The target is the NADH-FMN oxidoreductase RutF, of the flavin reductase (DIM6/NTAB) family, from Bacillales.

Target sequence: MVKLENDVLDPRAFRNVVGNFSTGVTVITTKNEVGNPIGFTANSFTSLSLDPKLVLFNIDKNSSNYDVFMNTNYFAINVLASDQTGISKQFSTRGIDRFEGVAYFEDTSGSPILPETIAYLDCKVSTHYEGGDHIIVIGEVLSGEANPNKEPLIFFKGKYLNA

Starting minibinder sequence: QVREFDSFEDVFDAFAEAREAAGIDSDADLEEEFEAYVRKYAPGYVDELEGEEAESLLDSYFLSRAQ

The predicted pose of the binder on its target:
């Protein structure tokens, strides 16, 4: 059993406590200023508001995609299906071409939308907030779709469940 | 060069710390790097490389670095 103390920096202990909250897994996508697709895996997605329809994700200030996401006006949330651990791992690996071999389509915003996901949300950036070593990005939902025949990819205690 | 470690988690933490100190930002070869680290510095843990704990430590590390 891990006990967290405010005056102790122990990233593994923090992850071990927080990891007891199971999550879905998303890939957050946008386009850079020359139109190339950019994306990263995140499990910190949250729905925020019904009116207006708002969602959020968090991005590390040290992310290689930080500048792109701070300057983009649009993004998509791609909620991964249980058979998409490969996509999750590809978009979580630094230093590779994350879109290598990955097809995508577009909805309203022009943000890349990954096929065969359990759901997607096509979003316009609303605002940003500081959150320690991360930035909170809030988006207003423009459109989206769910696939009722898919099962979700779940992350719990450092493991992909049903993968 | 072989070190004493209290757990396989501590071996992984030392490995991750060494990567950061060396300025390695690419994860393209992460699994191979970790295996080499274990064989060099913690050979008593080589059997753990094929276990679920190794997979979980790596998956968690990938995800934490992605977002």
């Amino acid at each position: 059993m891990v006990k967290l103390e405010n005056d102790v920096l122990d990233p593994r202990a923090f992850r071990n406590v927080v990891g007891n909250f199971s999550t879905g897994v998303t890939v957050i996508t946008t386009k850079n200023e020359v139109g190339n697709p950019i994306g990263f895996t995140a499990n910190s997605f949250t729905s925020l508001s019904l009116d207006p329809k708002l969602v959020l994700f968090n991005i590390d200030k040290n992310s290689s995609n930080y500048d792109v996401f701070m300057n983009t006006n649009y993004f998509a949330i791609n909620v991964l299906a249980s058979d998409q651990t490969g996509i999750s791992k590809q978009f979580s690996t630094r230093g590779i071409d994350r879109f290598e071999g990955v097809a995508y389509f577009e909805d309203t915003s022009g943000s890349p939308i990954l096929p065969e996901t359990i759901a997607y949300l096509d979003c316009k950036v609303s605002t940003h907030y500081e959150g320690g070593d991360h930035i909170i990005v809030i988006g207003e939902v423009l459109s989206g779709e769910a696939n009722p025949n898919k099962e979700p990819l779940i992350f719990f205690k450092g493991k992909y469940l049903n993968a | 060069q072989v070190r004493e470690f209290d757990s396989f988690e501590d071996v992984f933490d030392a490995f991750a710390e060494a990567r950061e100190a060396a300025g390695i930002d690419s994860d393209a070869d992460l699994e191979e790097e970790f295996e080499a680290y274990v064989r060099k510095y913690a050979p008593g843990y080589v059997d753990e490389l094929e276990g679920e704990e190794a997979e979980s430590l790596l998956d968690s590390y990938f995800l934490s670095r992605a977002q």

All structures and binding effects described here were computed, not measured in an experiment.

## Candidate 1: p.Arg65Gln

The edit p.Arg65Gln left predicted binding about the same. In the binder's fourth helix, Arg65 had hydrogen-bonded through its backbone to the target's Arg94, with the two positive side chains lying together. Glutamine removed the like-charge pairing but also most of the contact, and these effects may have cancelled. The starting design remained the running best.

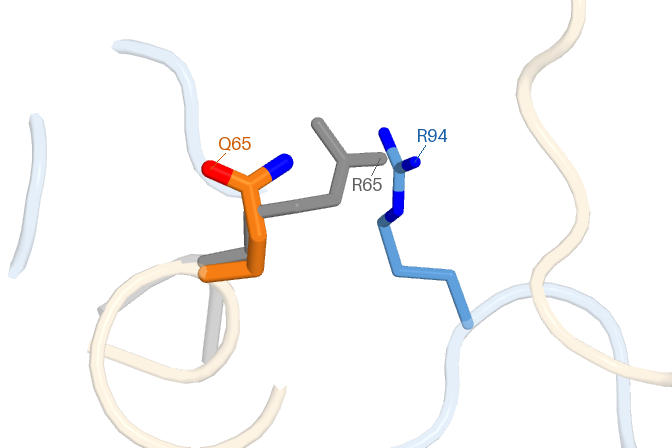
The edit p.Arg65Gln beside target Arg94, with the old side chain in gray, the new one in orange and the target in blue. Each close-up shows one of several predicted models, with close polar atoms joined by dashes; the description keeps to bonds found in a majority of the models.

## Candidate 2: p.Asp59Asn

With p.Asp59Asn, the modelled interaction got stronger. The binder's Asp59, in helix 4, had formed a salt bridge with target Lys89. Asparagine gave that up, stayed against target Tyr160, and touched target Gly158 while hydrogen-bonding to its backbone. Unlike aspartate, an amide can donate a hydrogen bond to a backbone carbonyl, which may explain the gain. The edit was carried forward.

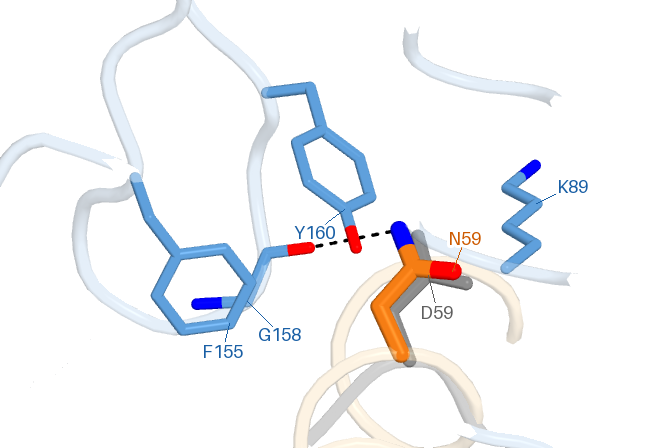
The edit p.Asp59Asn among target Lys89, Phe155, Gly158 and Tyr160.

## Candidate 3: p.Ala28Ser and p.Arg65Leu

Combining p.Ala28Ser with p.Arg65Leu gave a predicted loss, and neither was kept. Binder loop position 28 only grazed target Thr93, Arg94 and Ile96 with either side chain. Leu65 still leaned on target Arg94, but the hydrogen bond was gone. Leucine may be a poor match for this polar spot, though neither edit was tested alone.

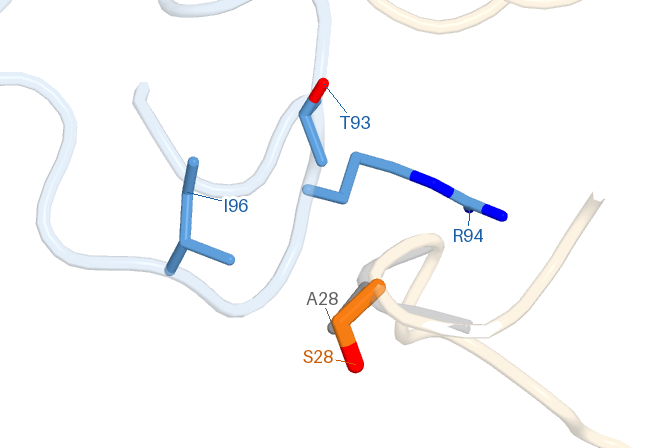
The edit p.Ala28Ser near target Thr93, Arg94 and Ile96.

## Candidate 4: p.Gln67Ile

At the binder's C-terminus, p.Gln67Ile was expected to hurt and was dropped. Glutamine had made hydrogen bonds to target Asn43 and Ser44, and through its backbone to target Asp60 and His134. Isoleucine kept contact with target Phe40 and reached target Ile59 and Ser63, bonding to the latter through its backbone. That apparently did not make up for the lost polar network.

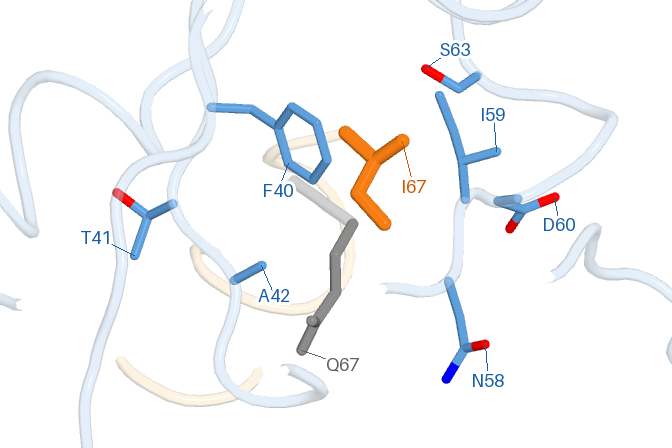
The edit p.Gln67Ile with target residues including Phe40, Ile59, Asp60 and Ser63.

## Candidate 5: p.Ala66Val

The ranking hardly moved with p.Ala66Val, so alanine stayed. In the binder's tail, valine kept alanine's contact with target Ser92 and added one with target Arg94. Small losses elsewhere, including the contact between binder Asn59 and target Tyr160, may have offset the extra packing.

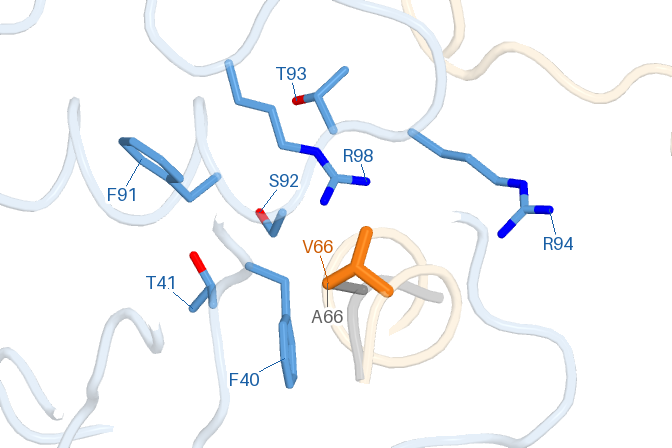
The edit p.Ala66Val with target residues including Thr41, Ser92 and Arg94.

## Candidate 6: p.Phe62Thr and p.Ala66Tyr

The candidate carrying p.Phe62Thr and p.Ala66Tyr ranked worse than the running best. In helix 4, Phe62 had covered target Ser92 and Thr93, whereas the smaller threonine reached only Ser92. The binder's Tyr66 left Ser92 and merely brushed other target residues, including Val18, Asn43 and Ser44. Lost packing at 62, excess bulk at 66 or both could have been responsible.

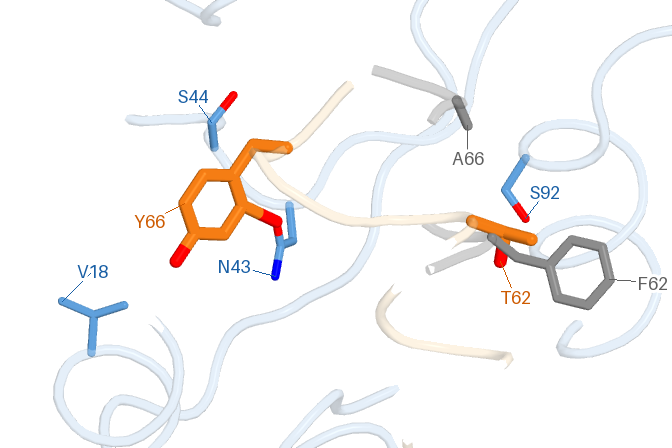
The edits p.Ala66Tyr and p.Phe62Thr near target Val18, Asn43, Ser44 and Ser92, with the old binder laid onto the new pose.

## Candidate 7: p.Asp27Gln and p.Arg65Trp

A large predicted loss followed p.Asp27Gln and p.Arg65Trp. Binder loop position 27 kept its backbone bond to target Arg94, and glutamine added a side-chain bond. Trp65, however, left Arg94 for target Phe14 and Arg15, while the binder's tail lost its packing against target Ser92 and Phe40. The bulky ring may have displaced the binder's end, but the paired edits leave that uncertain.

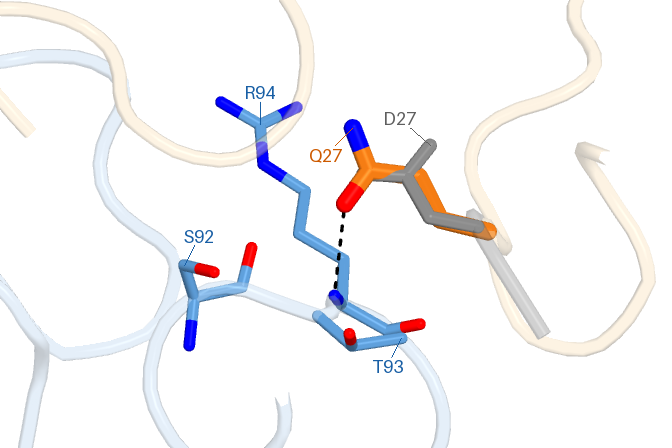
The edit p.Asp27Gln beside target Ser92, Thr93 and Arg94.

## Candidate 8: p.Asp13Glu and p.Arg65Pro

With p.Asp13Glu and p.Arg65Pro, the design ranked far worse. It could not be placed reliably on the target, so there were no new contacts to read. The binder's Asp13, in helix 1, had formed a salt bridge with target Arg12, and glutamate preserves that charge. Proline tends to disrupt helices, making it the likelier, though unproven, cause.

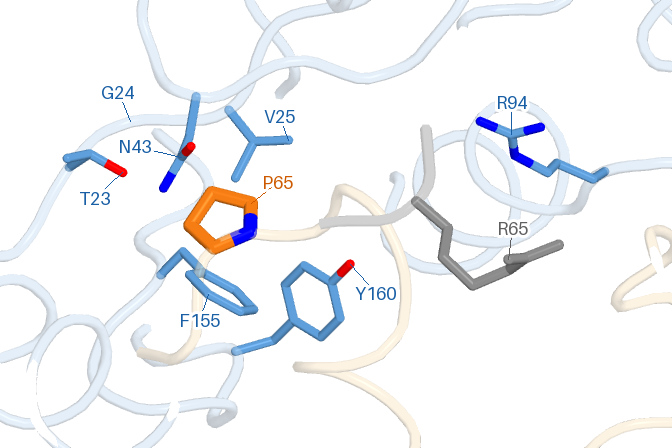
The edit p.Arg65Pro laid onto the earlier design's pose, with target residues including Asn43, Arg94 and Phe155.

## Candidate 9: p.Arg65Gln

Tried with binder Asn59 now in place, p.Arg65Gln again made no appreciable difference to the prediction and was not kept. Glutamine rested against target Arg94 without arginine's repulsion or backbone hydrogen bond. Arg94 also switched its salt bridge from binder Asp25 to Asp27, in what looked like an even trade overall.

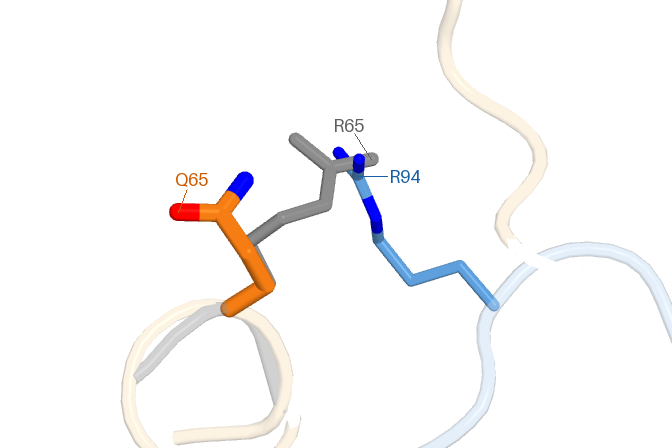
The edit p.Arg65Gln next to target Arg94.

## Candidate 10: p.Leu63Ser and p.Gln67Phe

The modelled interaction became much weaker with p.Leu63Ser and p.Gln67Phe, and no trustworthy pose emerged. In helix 4, Leu63 had nestled against target Thr41, Ala42, Asn43 and Phe155. Serine offers little nonpolar surface for that patch, and phenylalanine cannot make the side-chain hydrogen bonds of binder Gln67. Either change might have removed an anchor.

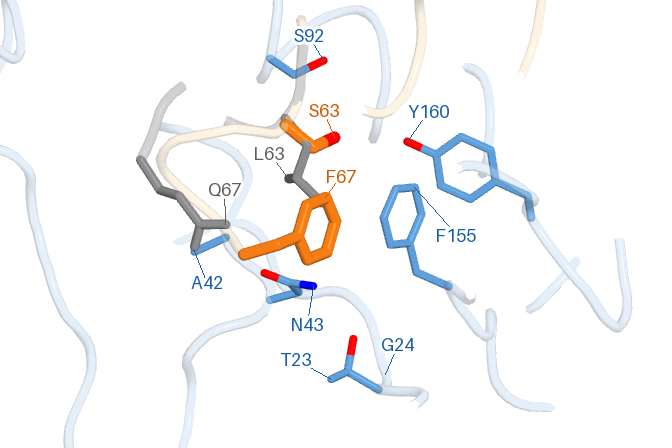
The edits p.Gln67Phe and p.Leu63Ser laid onto the earlier design's pose, with target residues including Ala42, Asn43 and Phe155.

## Candidate 11: p.Asp13Lys and p.Ala66Leu

Together, p.Asp13Lys and p.Ala66Leu were expected to hurt badly, and the binder's placement was again uncertain. Lysine reversed the charge that had paired with target Arg12, while leucine added bulk where alanine had met target Ser92. Repulsion and crowding were both plausible, but could not be separated.

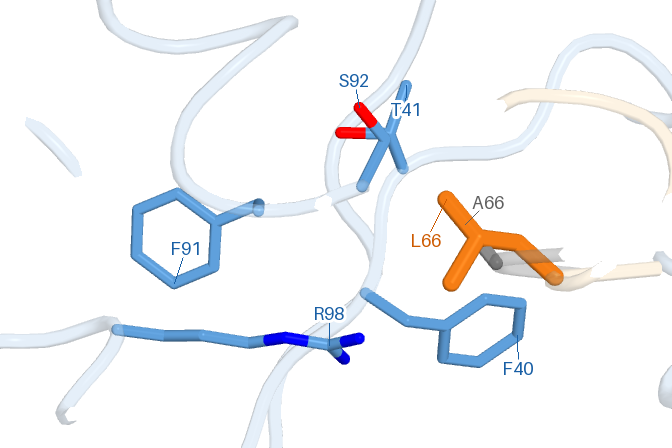
The edit p.Ala66Leu with target Phe40, Thr41, Phe91, Ser92 and Arg98.

## Candidate 12: p.Arg65Tyr

On its own, p.Arg65Tyr weakened the modelled interaction. Tyrosine lost the hydrogen bond to target Arg94 and scarcely reached that residue, and binder Gln67 lost its bond to target His134. Since glutamine was tolerated, while leucine, tryptophan and proline all appeared in losing pairs, binder position 65 seemed to prefer a flexible, polar side chain.

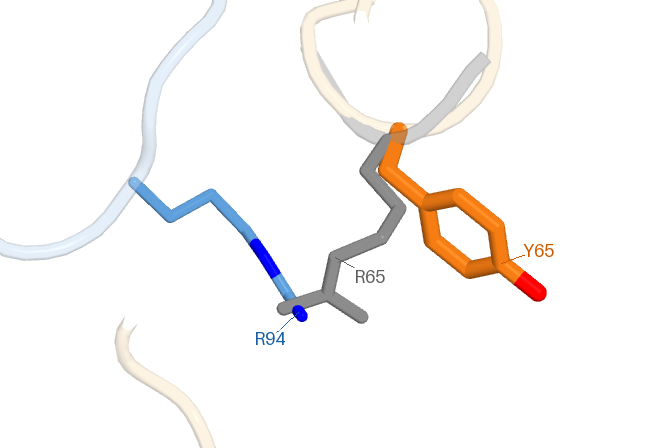
The edit p.Arg65Tyr beside target Arg94.

## Candidate 13: p.Asp27Ser and p.Ser60Leu

The pair p.Asp27Ser and p.Ser60Leu brought a predicted gain. In the binder's loop, Ser27 kept the backbone pairing with target Arg94, and both it and neighbouring Ser26 added hydrogen bonds to that residue's backbone. In helix 4, Leu60 exchanged serine's bond to target Gly158 for packing against target Phe155, Lys157 and Gly158. The binder's tail shifted too, with Ala66 bonding to target Arg98 and Gln67 releasing target Asn43.

The benefit could have come from the loop's hydrogen bonds, the added nonpolar contact or both. The two edits joined Asn59 in the running best.

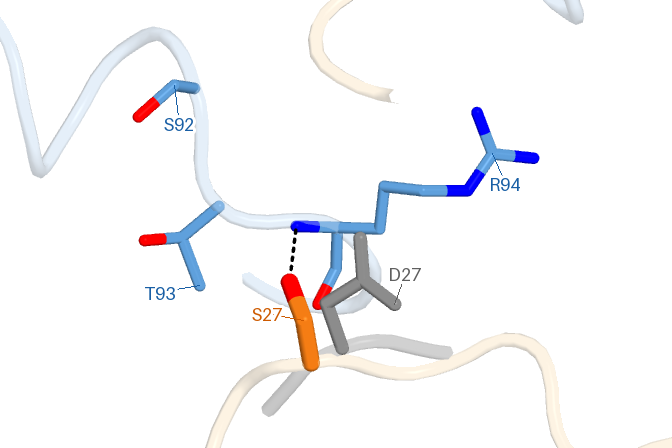
The edit p.Asp27Ser alongside target Ser92, Thr93 and Arg94.

## Candidate 14: p.Phe62Leu and p.Leu63Ile

After p.Phe62Leu and p.Leu63Ile, the design ranked better, and both helix 4 edits were carried forward. Leu62 held on to target Ser92 but lost phenylalanine's contacts with target Lys89 and Thr93. Ile63 stayed against target Thr41, Asn43 and Phe155 but no longer reached Ala42. Both positions remained hydrophobic, and the contacts did not explain the gain.

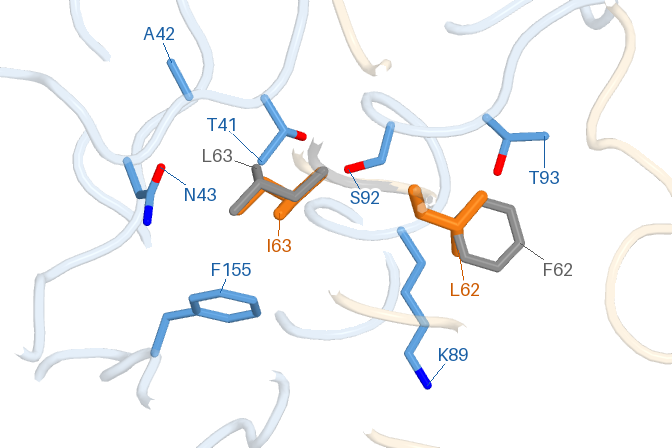
The edits p.Leu63Ile and p.Phe62Leu with target residues including Thr41, Asn43, Ser92 and Phe155.

## Candidate 15: p.Asp13Leu and p.Leu60Lys

Introducing p.Asp13Leu and p.Leu60Lys led to a predicted loss. The binder's Leu13 still touched target Arg12 but could not form a salt bridge. Its Lys60 stayed against target Lys157 and Gly158 but lost target Phe155. Each edit removed a well-matched contact, one charged and one hydrophobic, so either could have contributed.

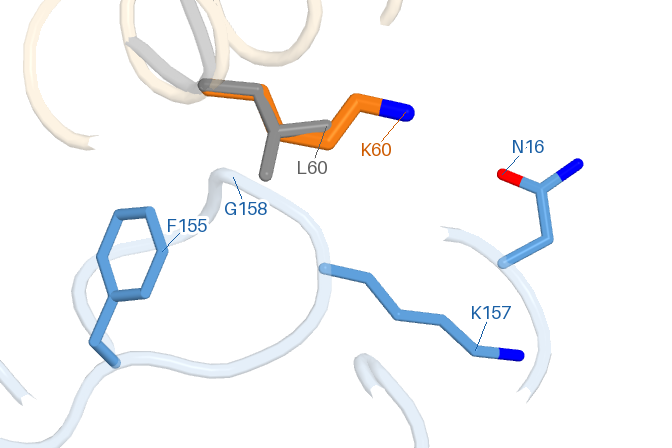
The edit p.Leu60Lys near target Asn16, Phe155, Lys157 and Gly158.

## Candidate 16: p.Ser56Phe and p.Gln67Phe

The edits p.Ser56Phe and p.Gln67Phe ranked far worse, leaving no dependable model of the complex. In helix 4, the small Ser56 had sat against target Gly158, where a ring might not fit. Binder Gln67 had been hydrogen-bonding to the backbone of target Asn58 and Asp60. Phenylalanine at 67 had now featured in two large predicted losses, though never alone.

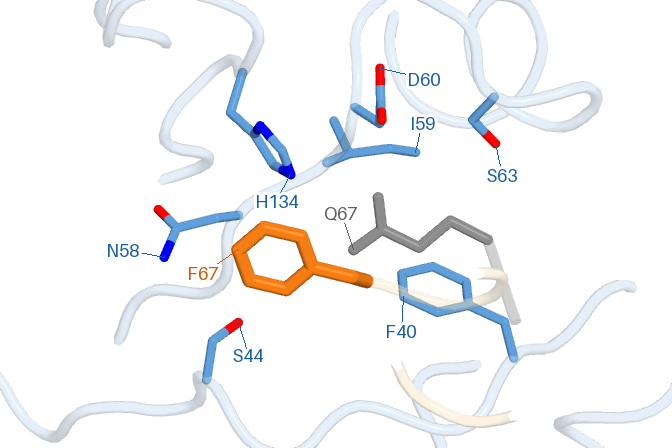
The edit p.Gln67Phe laid onto the earlier design's pose, with target residues including Phe40, Asn58, Ile59 and Asp60.

## Candidate 17: p.Ser27Asp

The reversion p.Ser27Asp was predicted to be neutral, so serine stayed. Aspartate made the same kinds of hydrogen bonds to target Arg94 and packed against it and Thr93, while binder Ser26 lost its bond there. With the two residues apparently interchangeable, p.Ser60Leu was probably the main source of the gain in candidate 13.

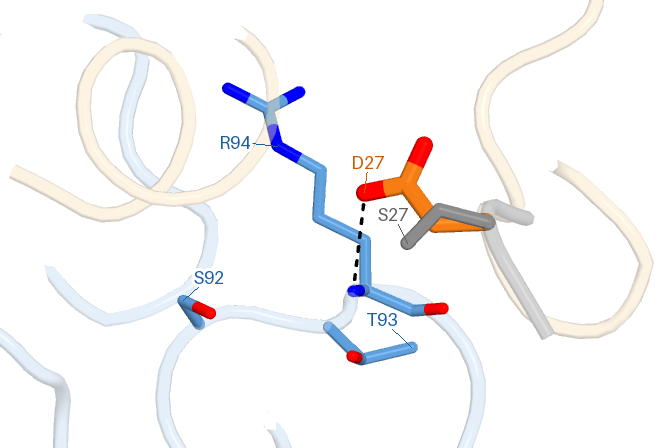
The edit p.Ser27Asp beside target Ser92, Thr93 and Arg94.

## The final design

Candidate 14 was the best overall and ranked far better than the start. It carried p.Asp27Ser, p.Asp59Asn, p.Ser60Leu, p.Phe62Leu and p.Leu63Ile.

Final sequence: QVREFDSFEDVFDAFAEAREAAGIDSSADLEEEFEAYVRKYAPGYVDELEGEEAESLLNLYLISRAQ

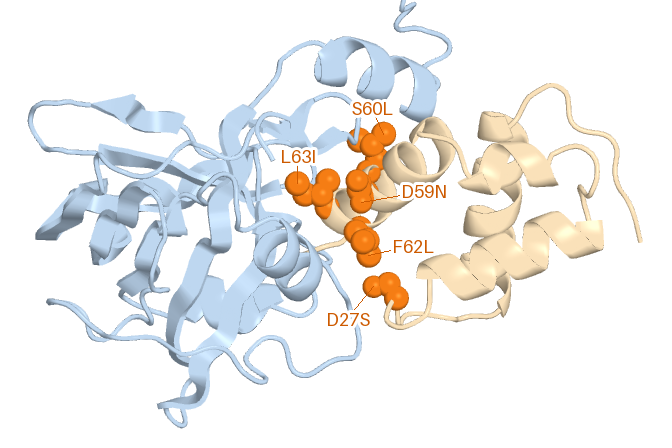
The final complex, with the target in pale blue, the binder in pale orange and the side chains that differ from the start as orange spheres.

## What this target wants

The predictions favored an interface carried by the binder's fourth helix and tail. Asparagine was preferred over aspartate at binder position 59, facing the backbone of target Gly158. Aliphatic side chains did well nearby, with leucine at 60 and isoleucine at 63 against target Phe155, and leucine at 62 against target Ser92. The binder's end scored best with arginine or glutamine at 65, alanine or valine at 66, and a hydrogen-bonding glutamine at 67.

Elsewhere, the favored design met target Arg12 with the acidic Glu9, Asp10 and Asp13 of helix 1. Its loop held target Arg94 through a salt bridge from Asp25 and a backbone bond from position 27, where serine and aspartate served about equally.

The predictions argued most directly against tyrosine at binder position 65 and isoleucine at 67. Paired edits also cautioned, less conclusively, against losing the negative charge at 13, placing bulky residues at 56 or 66, making 60, 62 or 63 polar, using leucine, tryptophan or proline at 65, and ending the chain with phenylalanine.